Interviewer: The target is a Cupin 2 conserved barrel domain protein: MDDVQVSAWKALPVVEPAPGMARRLMSGKQAMLAWFEFEPGARVPWHRHENEQFTYVLQGRLRLRIGEEPSREVVLAAGDVVCIPANVPHEAEALEATVSLDVFSPPRQDWLS

The starting binder is a nanobody: EVQLVESGGGLVQPGGSLTLSCAASGFTFSDYAMAWYRQAPGKKRELVAGVQTDGGTVYMDSVKGRFTISRDNAKNSVYLQMNSLRAEDTAVYYCAAFKWTPAFNKIPYWGQGTLVTVSS

Predicted structure:
Amino acid sequence: MDDVQVSAWKALPVVEPAPGMARRLMSGKQAMLAWFEFEPGARVPWHRHENEQFTYVLQGRLRLRIGEEPSREVVLAAGDVVCIPANVPHEAEALEATVSLDVFSPPRQDWLS
Amino acid sequence: EVQLVESGGGLVQPGGSLTLSCAASGFTFSDYAMAWYRQAPGKKRELVAGVQTDGGTVYMDSVKGRFTISRDNAKNSVYLQMNSLRAEDTAVYYCAAFKWTPAFNKIPYWGQGTLVTVSS
């Protein structure tokens, strides 16, 4: 009960992890929410992590390339969602100004310094 | 010691061109995303263009088609070709280096800036 967190995205600290990106986050013990804002053309380079990831696009269009052999490409528009399993490599590019909400389980410990 | 040194700024008439250069030292250049930001007096610093480690580029809308960012990893340098300059492009331009890691938890390095003035 004493671990309850209440906030708003605008009140949480912002980090600019790469050109054209802003990230805010709230982490529990078992899951993390990350709020991303992308300028058109902003990219997340090819990478992977042990965390299962859900990406929900709230606004804009986000192109993803997911997996190796086979690789697949999807474009998420507002209202679209994807689940990227643990350790599946992926990359992303905003095709227009985009807002997305990502869920990670377990939390991205590399983001909790 | 990390250094980012910008050059190429100056006075130019509307419609003219300039090339900005940023020479980097003190880190493994190919591991960093590079960007140009600008700040006009009384305004917030804003992204102009960026280039990721994989070569992917991002541009603010008002410069698309006029500005081109490029990088030369052999020379540890990033460039901004600015064409069709307008008065609203007047600003101090800063080179920035972003450590690419999946963690995204590093503070970027910043240059000292170079002034671009677009005036009749």
């Amino acid at each position: 009960m004493d671990d309850v967190q209440v906030s708003a995205w605008k009140a949480l600290p912002v980090v600019e992890p790469a050109p054209g990106m802003a990230r805010r986050l709230m982490s529990g013990k078992q899951a993390m929410l990350a709020w991303f804002e992308f300028e058109p053309g902003a990219r997340v380079p090819w990478h992977r992590h042990e965390n299962e990831q859900f990406t929900y696009v709230l606004q804009g269009r986000l192109r993803l390339r997911i997996g190796e052999e086979p690789s697949r490409e999807v474009v998420l528009a507002a209202g679209d969602v994807v689940c990227i399993p643990a350790n599946v490599p992926h990359e992303a590019e905003a095709l227009e100004a985009t807002v997305s909400l990502d869920v990670f389980s377990p939390p991205r410990q590399d983001w909790l310094s | 010691e990390v250094q980012l040194v910008e050059s190429g700024g100056g006075l130019v008439q509307p419609g003219g061109s300039l090339t900005l250069s940023c020479a980097a030292s003190g880190f493994t250049f190919s591991d960093y995303a590079m960007a140009w930001y600008r700040q006009a007096p009384g305004k917030k610093r804003e992204l102009v263009a960026g280039v990721q480690t994989d070569g992917g580029t991002v541009y603010m809308d008002s410069v698309k088609g006029r500005f081109t960012i490029s990088r030369d990893n052999a020379k540890n340098s990033v460039y901004l070709q600015m064409n069709s300059l307008r008065a609203e492009d007047t600003a101090v331009y800063y080179c920035a280096a972003f450590k690419w890691t999946p963690a995204f938890n590093k503070i970027p390095y910043w240059g000292q800036g170079t002034l671009v003035t677009v005036s009749s």

Where do they meet?

Designer: The modelled site includes the target's V14 to G20 loop, the nearby strand residues M21, R23 and F36, much of the stretch from E39 to H47, and the helical D110 and W111. Numbering is sequential along each chain, with no antibody scheme. All structures and outcomes here are computed, not measured.

Interviewer: The first step is D54->N in the binder's CDR2. Is predicted binding tightened or loosened?

Designer: Loosened, by the look of it, compared with the parent, meaning the best design so far. The change removes a negative charge, but neither version has a reliable placement on the target, so contacts cannot explain the result.

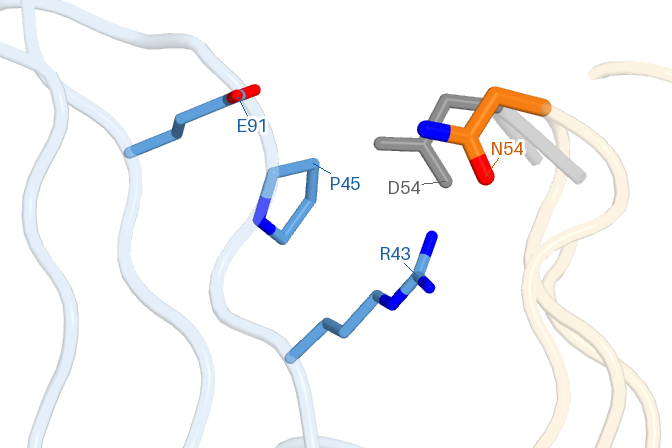
D54->N near target R43, P45 and E91, with the old side chain gray, the new one orange and target residues blue. Each close-up shows one of several predicted models, with close polar atoms joined by dashes; the discussion ignores those that don't recur across predictions.

Interviewer: What does D54->L do to the expected affinity?

Designer: Lowers it. Leucine replaces the carboxylate with a hydrophobic branch. The binding geometry is again too uncertain to suggest why that costs, and D54 stays.

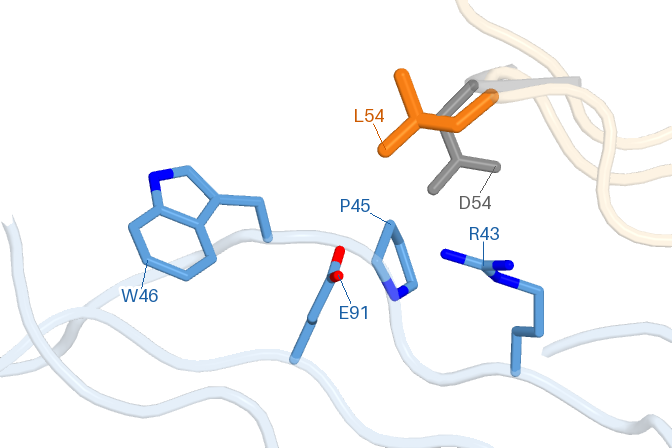
D54->L beside target R43, P45, W46 and E91.

Interviewer: Would V58->Y, also in CDR2, strengthen the modelled grip?

Designer: No, it weakens it. A small aliphatic side chain becomes a large aromatic one, but with neither version docked convincingly, I cannot blame a particular contact.

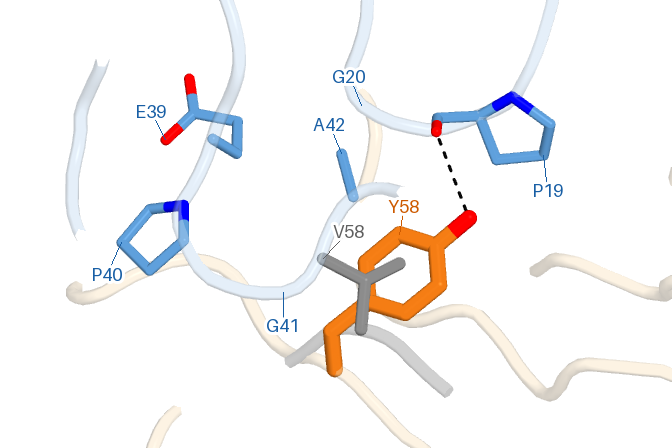
V58->Y with target P19, G20 and E39 to A42.

Interviewer: With Q52->F in CDR2, is computed binding tighter or looser?

Designer: Far tighter. The binder now takes up a well-defined position, with F52 against target P19, A42 and R43. An aromatic ring probably suits the proline, the alanine and the arginine's hydrocarbon stem better than a polar amide does. This becomes the parent.

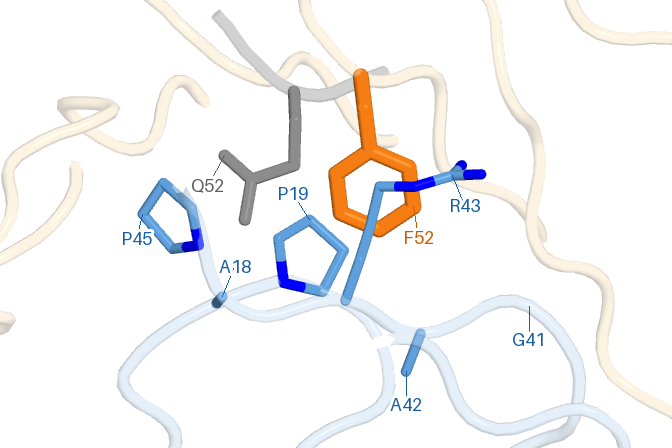
Q52->F among target A18, P19, A42 and R43.

Interviewer: How does F98->M in CDR3 affect predicted affinity?

Designer: It lowers it. F98 lies against target P17, A18 and P19, whereas methionine keeps only the latter two. Binder N105 gains contact with target W111, but the flexible chain seems a poor substitute for a broad ring.

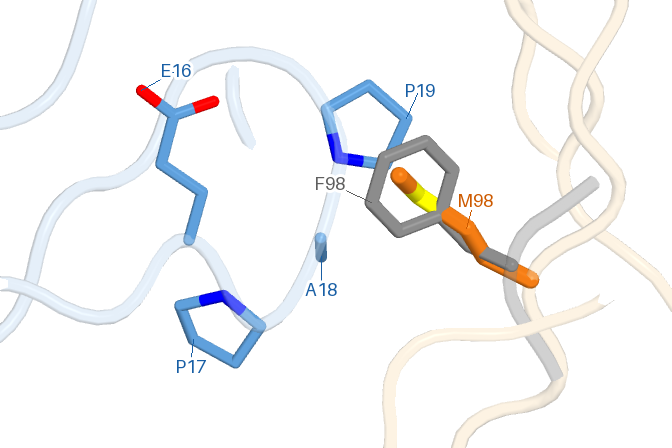
F98->M alongside target E16 to P19.

Interviewer: Is T57->I in CDR2 expected to strengthen the grip?

Designer: No, to weaken it. Threonine only grazes target P40, G41 and R43, and isoleucine grazes just G41. The binder's framework residue Y37 also loses its hydrogen bond to target E16. The added hydrophobic surface apparently finds little to cover.

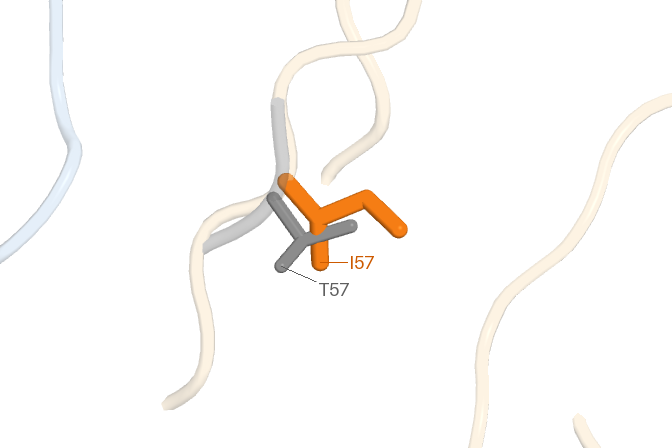
T57->I, with no target residue near enough to be drawn.

Interviewer: Does V58->K tighten or loosen modelled binding?

Designer: It loosens it greatly. Valine rests on target P19 and E39, and with lysine the binder has no dependable placement. Despite that nearby glutamate, a long charged chain seems unsuited to this spot.

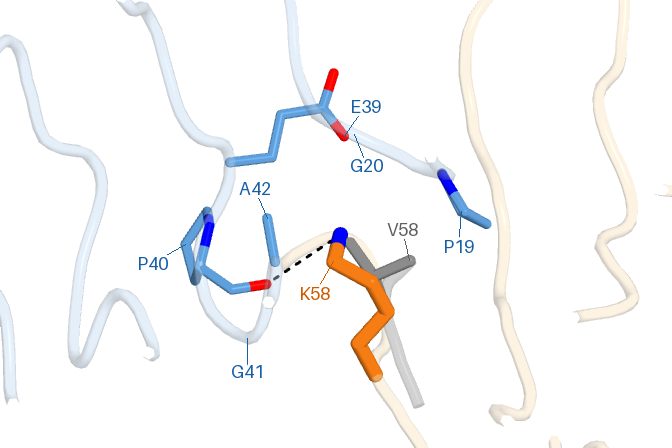
V58->K near target P19, G20 and E39 to A42.

Interviewer: What does F104->W in CDR3 do to computed affinity?

Designer: Nothing meaningful. Phenylalanine contacts target V44 and P45, while tryptophan keeps V44 and trades P45 for P17, M21 and F36. Binder W100 also replaces binder P102 against target H47. The larger ring seems tolerated without benefit, so F104 stays.

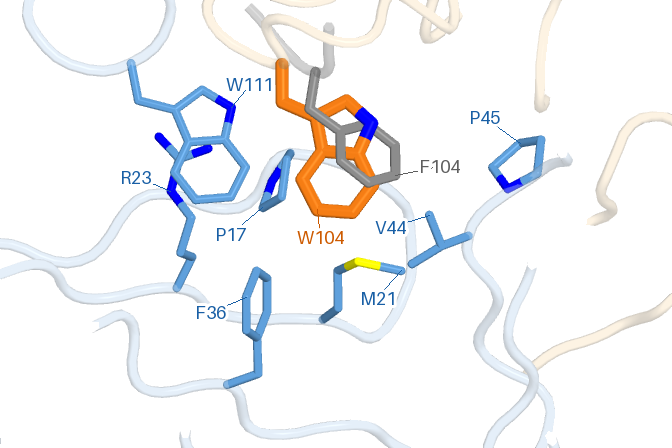
F104->W among target P17, M21, F36, V44 and P45.

Interviewer: Would F98->P strengthen the predicted grip?

Designer: No, it weakens it sharply. The ring covering target P17 to P19 is gone, and the docking becomes uncertain. Proline has little reach and restricts the backbone, so it may also distort the base of CDR3.

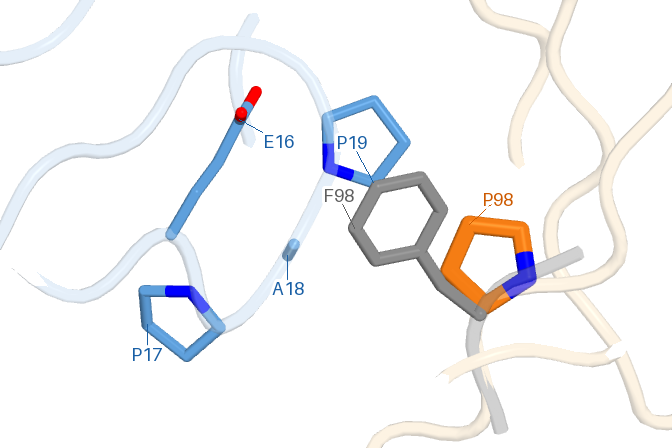
F98->P beside target E16 to P19.

Interviewer: With F98->Y, is binding predicted to tighten or loosen?

Designer: To loosen. Tyrosine still covers target P17 to P19, but binder Y37 loses its hydrogen bond to target E16, and binder W100 takes over from P102 at target H47. Accommodating the hydroxyl may shift the surrounding interface. The parent keeps F98.

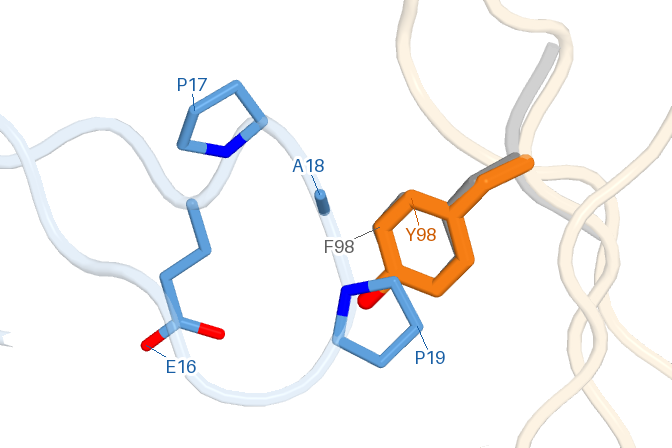
F98->Y next to target E16 to P19.

Interviewer: What happens to expected affinity with N105->T in CDR3?

Designer: It holds steady. Asparagine has no consistent partner in this parent, and threonine merely brushes target D110. Little is gained or lost, and N105 remains.

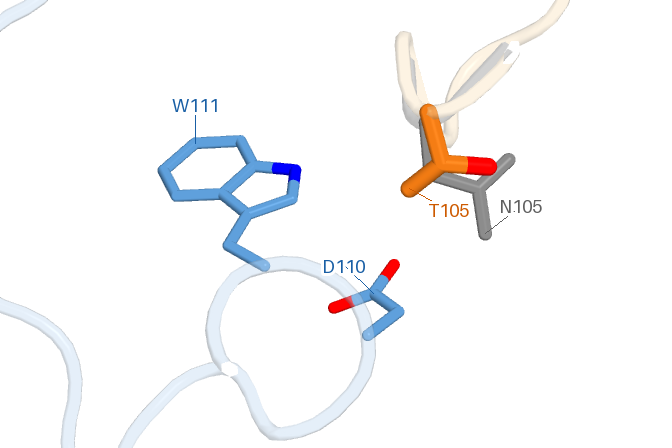
N105->T near target D110 and W111.

Interviewer: Would D54->N strengthen the modelled grip now that the parent carries F52?

Designer: No, it weakens it severely. D54 lies against target R43 and forms a salt bridge with it, while the asparagine variant cannot be placed reliably. The two side chains are nearly the same size, which points to the charge.

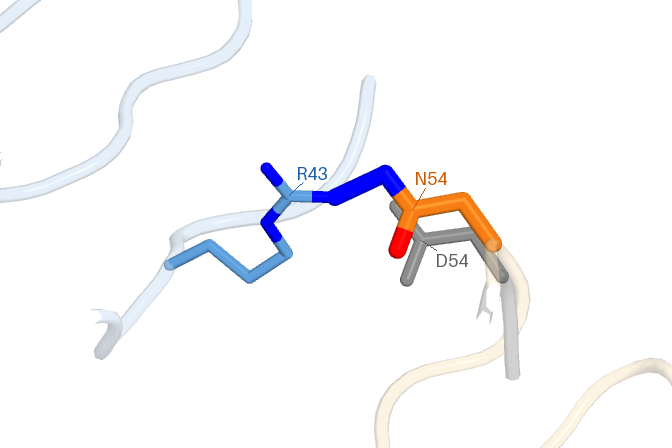
D54->N with target R43.

Interviewer: And with D54->Q, is computed binding tighter or looser?

Designer: Much looser, and the binder's position is again unresolved. Glutamine reaches farther but is also neutral, so extra length apparently cannot replace the charge pairing with target R43.

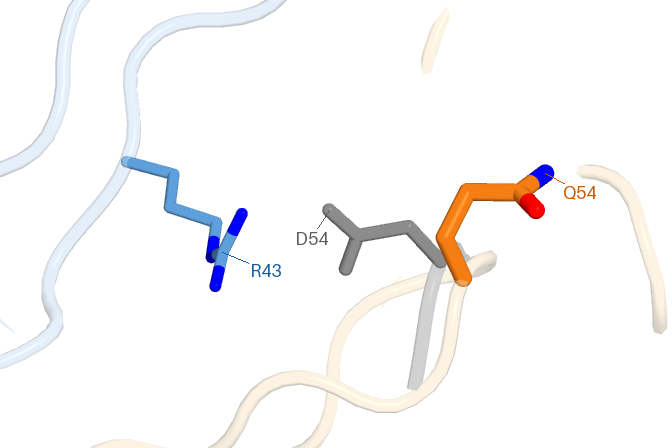
D54->Q with target R43.

Interviewer: What does I107->N in CDR3 do to predicted affinity?

Designer: Raises it. Isoleucine has no lasting target contact, whereas asparagine sits against target V15 and hydrogen-bonds to the backbone of E16. An amide plausibly suits this exposed backbone, to which a hydrocarbon cannot bond.

The framework contacts shift too. Binder Y37 moves its hydrogen bond from target E16 to the backbone of G20, and binder L47 meets target G20 and E39. Packing is lost between binder D54 and target R43, though their salt bridge survives, and between binder V58 and target P19. N107 joins F52 in the parent.

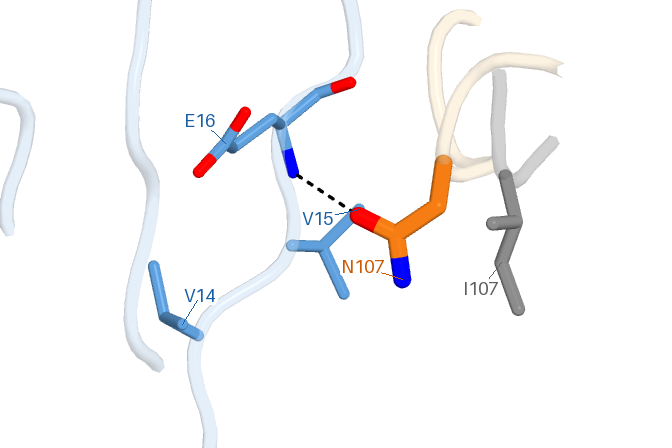
I107->N near target V14, V15 and E16, with the old binder laid onto the new pose.

Interviewer: Would P108->Y, next along CDR3, strengthen the computed grip?

Designer: No, it weakens it. Proline leans on target E16, while tyrosine finds no steady partner. Binder D54 and V58 regain packing, but the framework contacts just made with target G20 and E39 disappear, which may outweigh that.

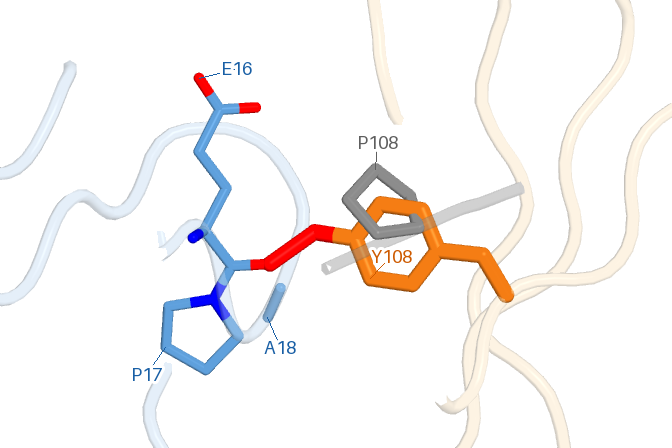
P108->Y beside target E16, P17 and A18.

Interviewer: With D54->R, is modelled binding tightened or loosened?

Designer: Loosened by a wide margin. The salt bridge to target R43 is lost, and the new arginine makes no stable target contact. The two positive charges probably repel each other.

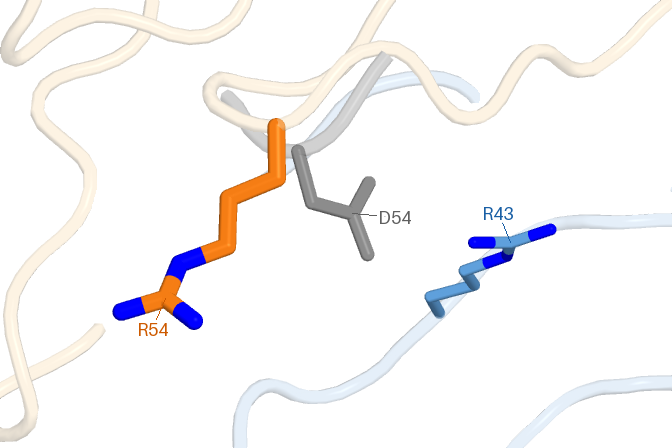
D54->R with target R43.

Interviewer: What does V58->I do to expected affinity?

Designer: Raises it. In this parent, valine rests only on target G41, while isoleucine spans P40, G41 and A42. One extra carbon seems to improve the fit while keeping the branched, nonpolar shape, without tyrosine's bulk or lysine's charge. I58 is carried forward.

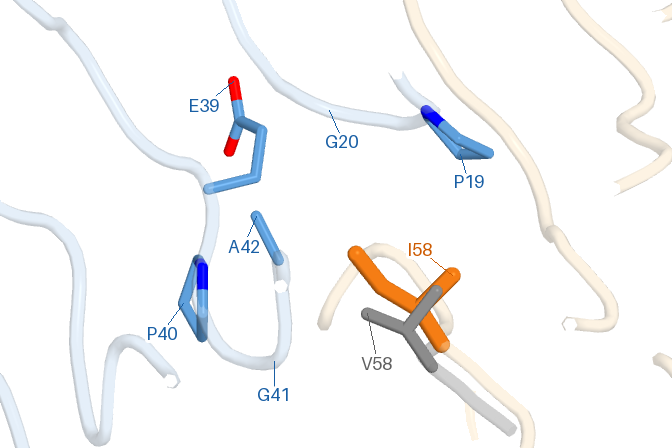
V58->I alongside target P19, G20 and E39 to A42.

Interviewer: Is P108->N predicted to strengthen the grip?

Designer: No, to weaken it greatly. Asparagine only skims target E16, where proline sits snugly. Binder Y37 and A103 lose their hydrogen bonds to target G20 and W111 respectively, and binder W100 moves from target R43 to P17, V44 and H47. Together with the tyrosine result, this suggests that proline's rigidity helps position CDR3.

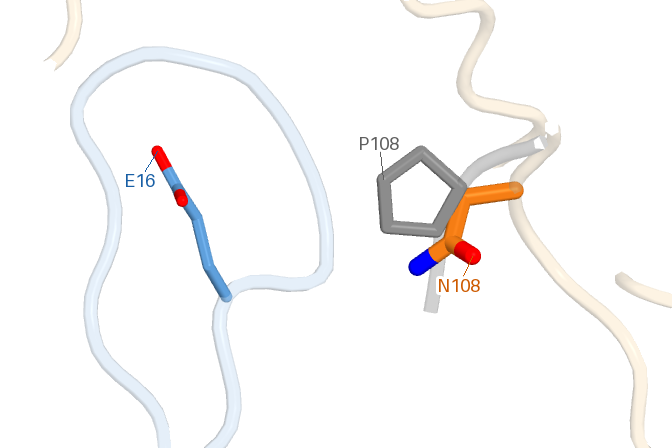
P108->N near target E16, with the old binder laid onto the new pose.

Interviewer: With K106->V in CDR3, is computed binding tightened or loosened?

Designer: Seemingly neither. Both side chains make only glancing contact with target V15 to P17, so the charge appears to matter little here. Binder L47 loses contact with target P19 at no evident cost, and K106 stays.

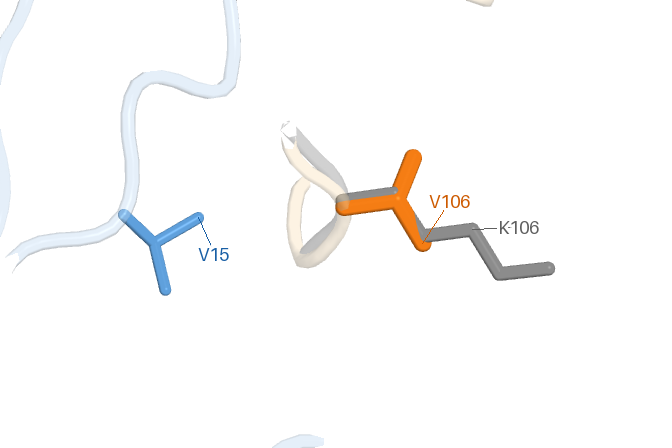
K106->V beside target V15.

Interviewer: Which design ranks best overall?

Designer: The one combining Q52->F, V58->I and I107->N. Its interface is confidently modelled, and it is predicted to bind far better than the start: EVQLVESGGGLVQPGGSLTLSCAASGFTFSDYAMAWYRQAPGKKRELVAGVFTDGGTIYMDSVKGRFTISRDNAKNSVYLQMNSLRAEDTAVYYCAAFKWTPAFNKNPYWGQGTLVTVSS

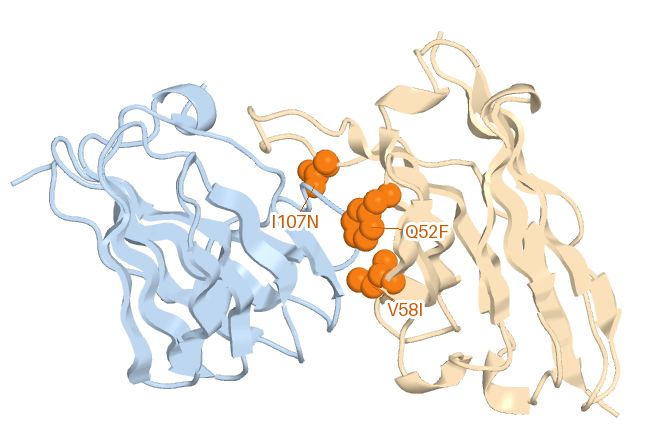
The whole final complex, with the target pale blue, the binder pale orange and the side chains that differ from the start as orange spheres.

Interviewer: So what does this target want from a binder?

Designer: The predictions favor nonpolar cover for the target's P17 to P19 loop and the neighboring P40 to P45 stretch. That means phenylalanine at binder positions 52 and 98, isoleucine at 58, and an aromatic ring at 104, where phenylalanine and tryptophan fare alike. In the best design, binder A33, A35 and L47 also surround target P19, and binder W100 covers target A18, R43 and P45, although no step varies those positions.

Around that core, they favor aspartate at binder 54 to pair with target R43, asparagine at 107 to bond with the backbone of target E16, and proline at 108. Further hydrogen bonds in the final model link binder Y37 to target G20, binder A103 to target W111, and binder N105 to target R23 and D110.

On the binder, they disfavor a neutral or positive residue at 54, lysine or tyrosine at 58, isoleucine at 57, and the replacements tried for F98 and P108, even one as small as an added hydroxyl. Threonine at 105 and valine at 106 make little predicted difference.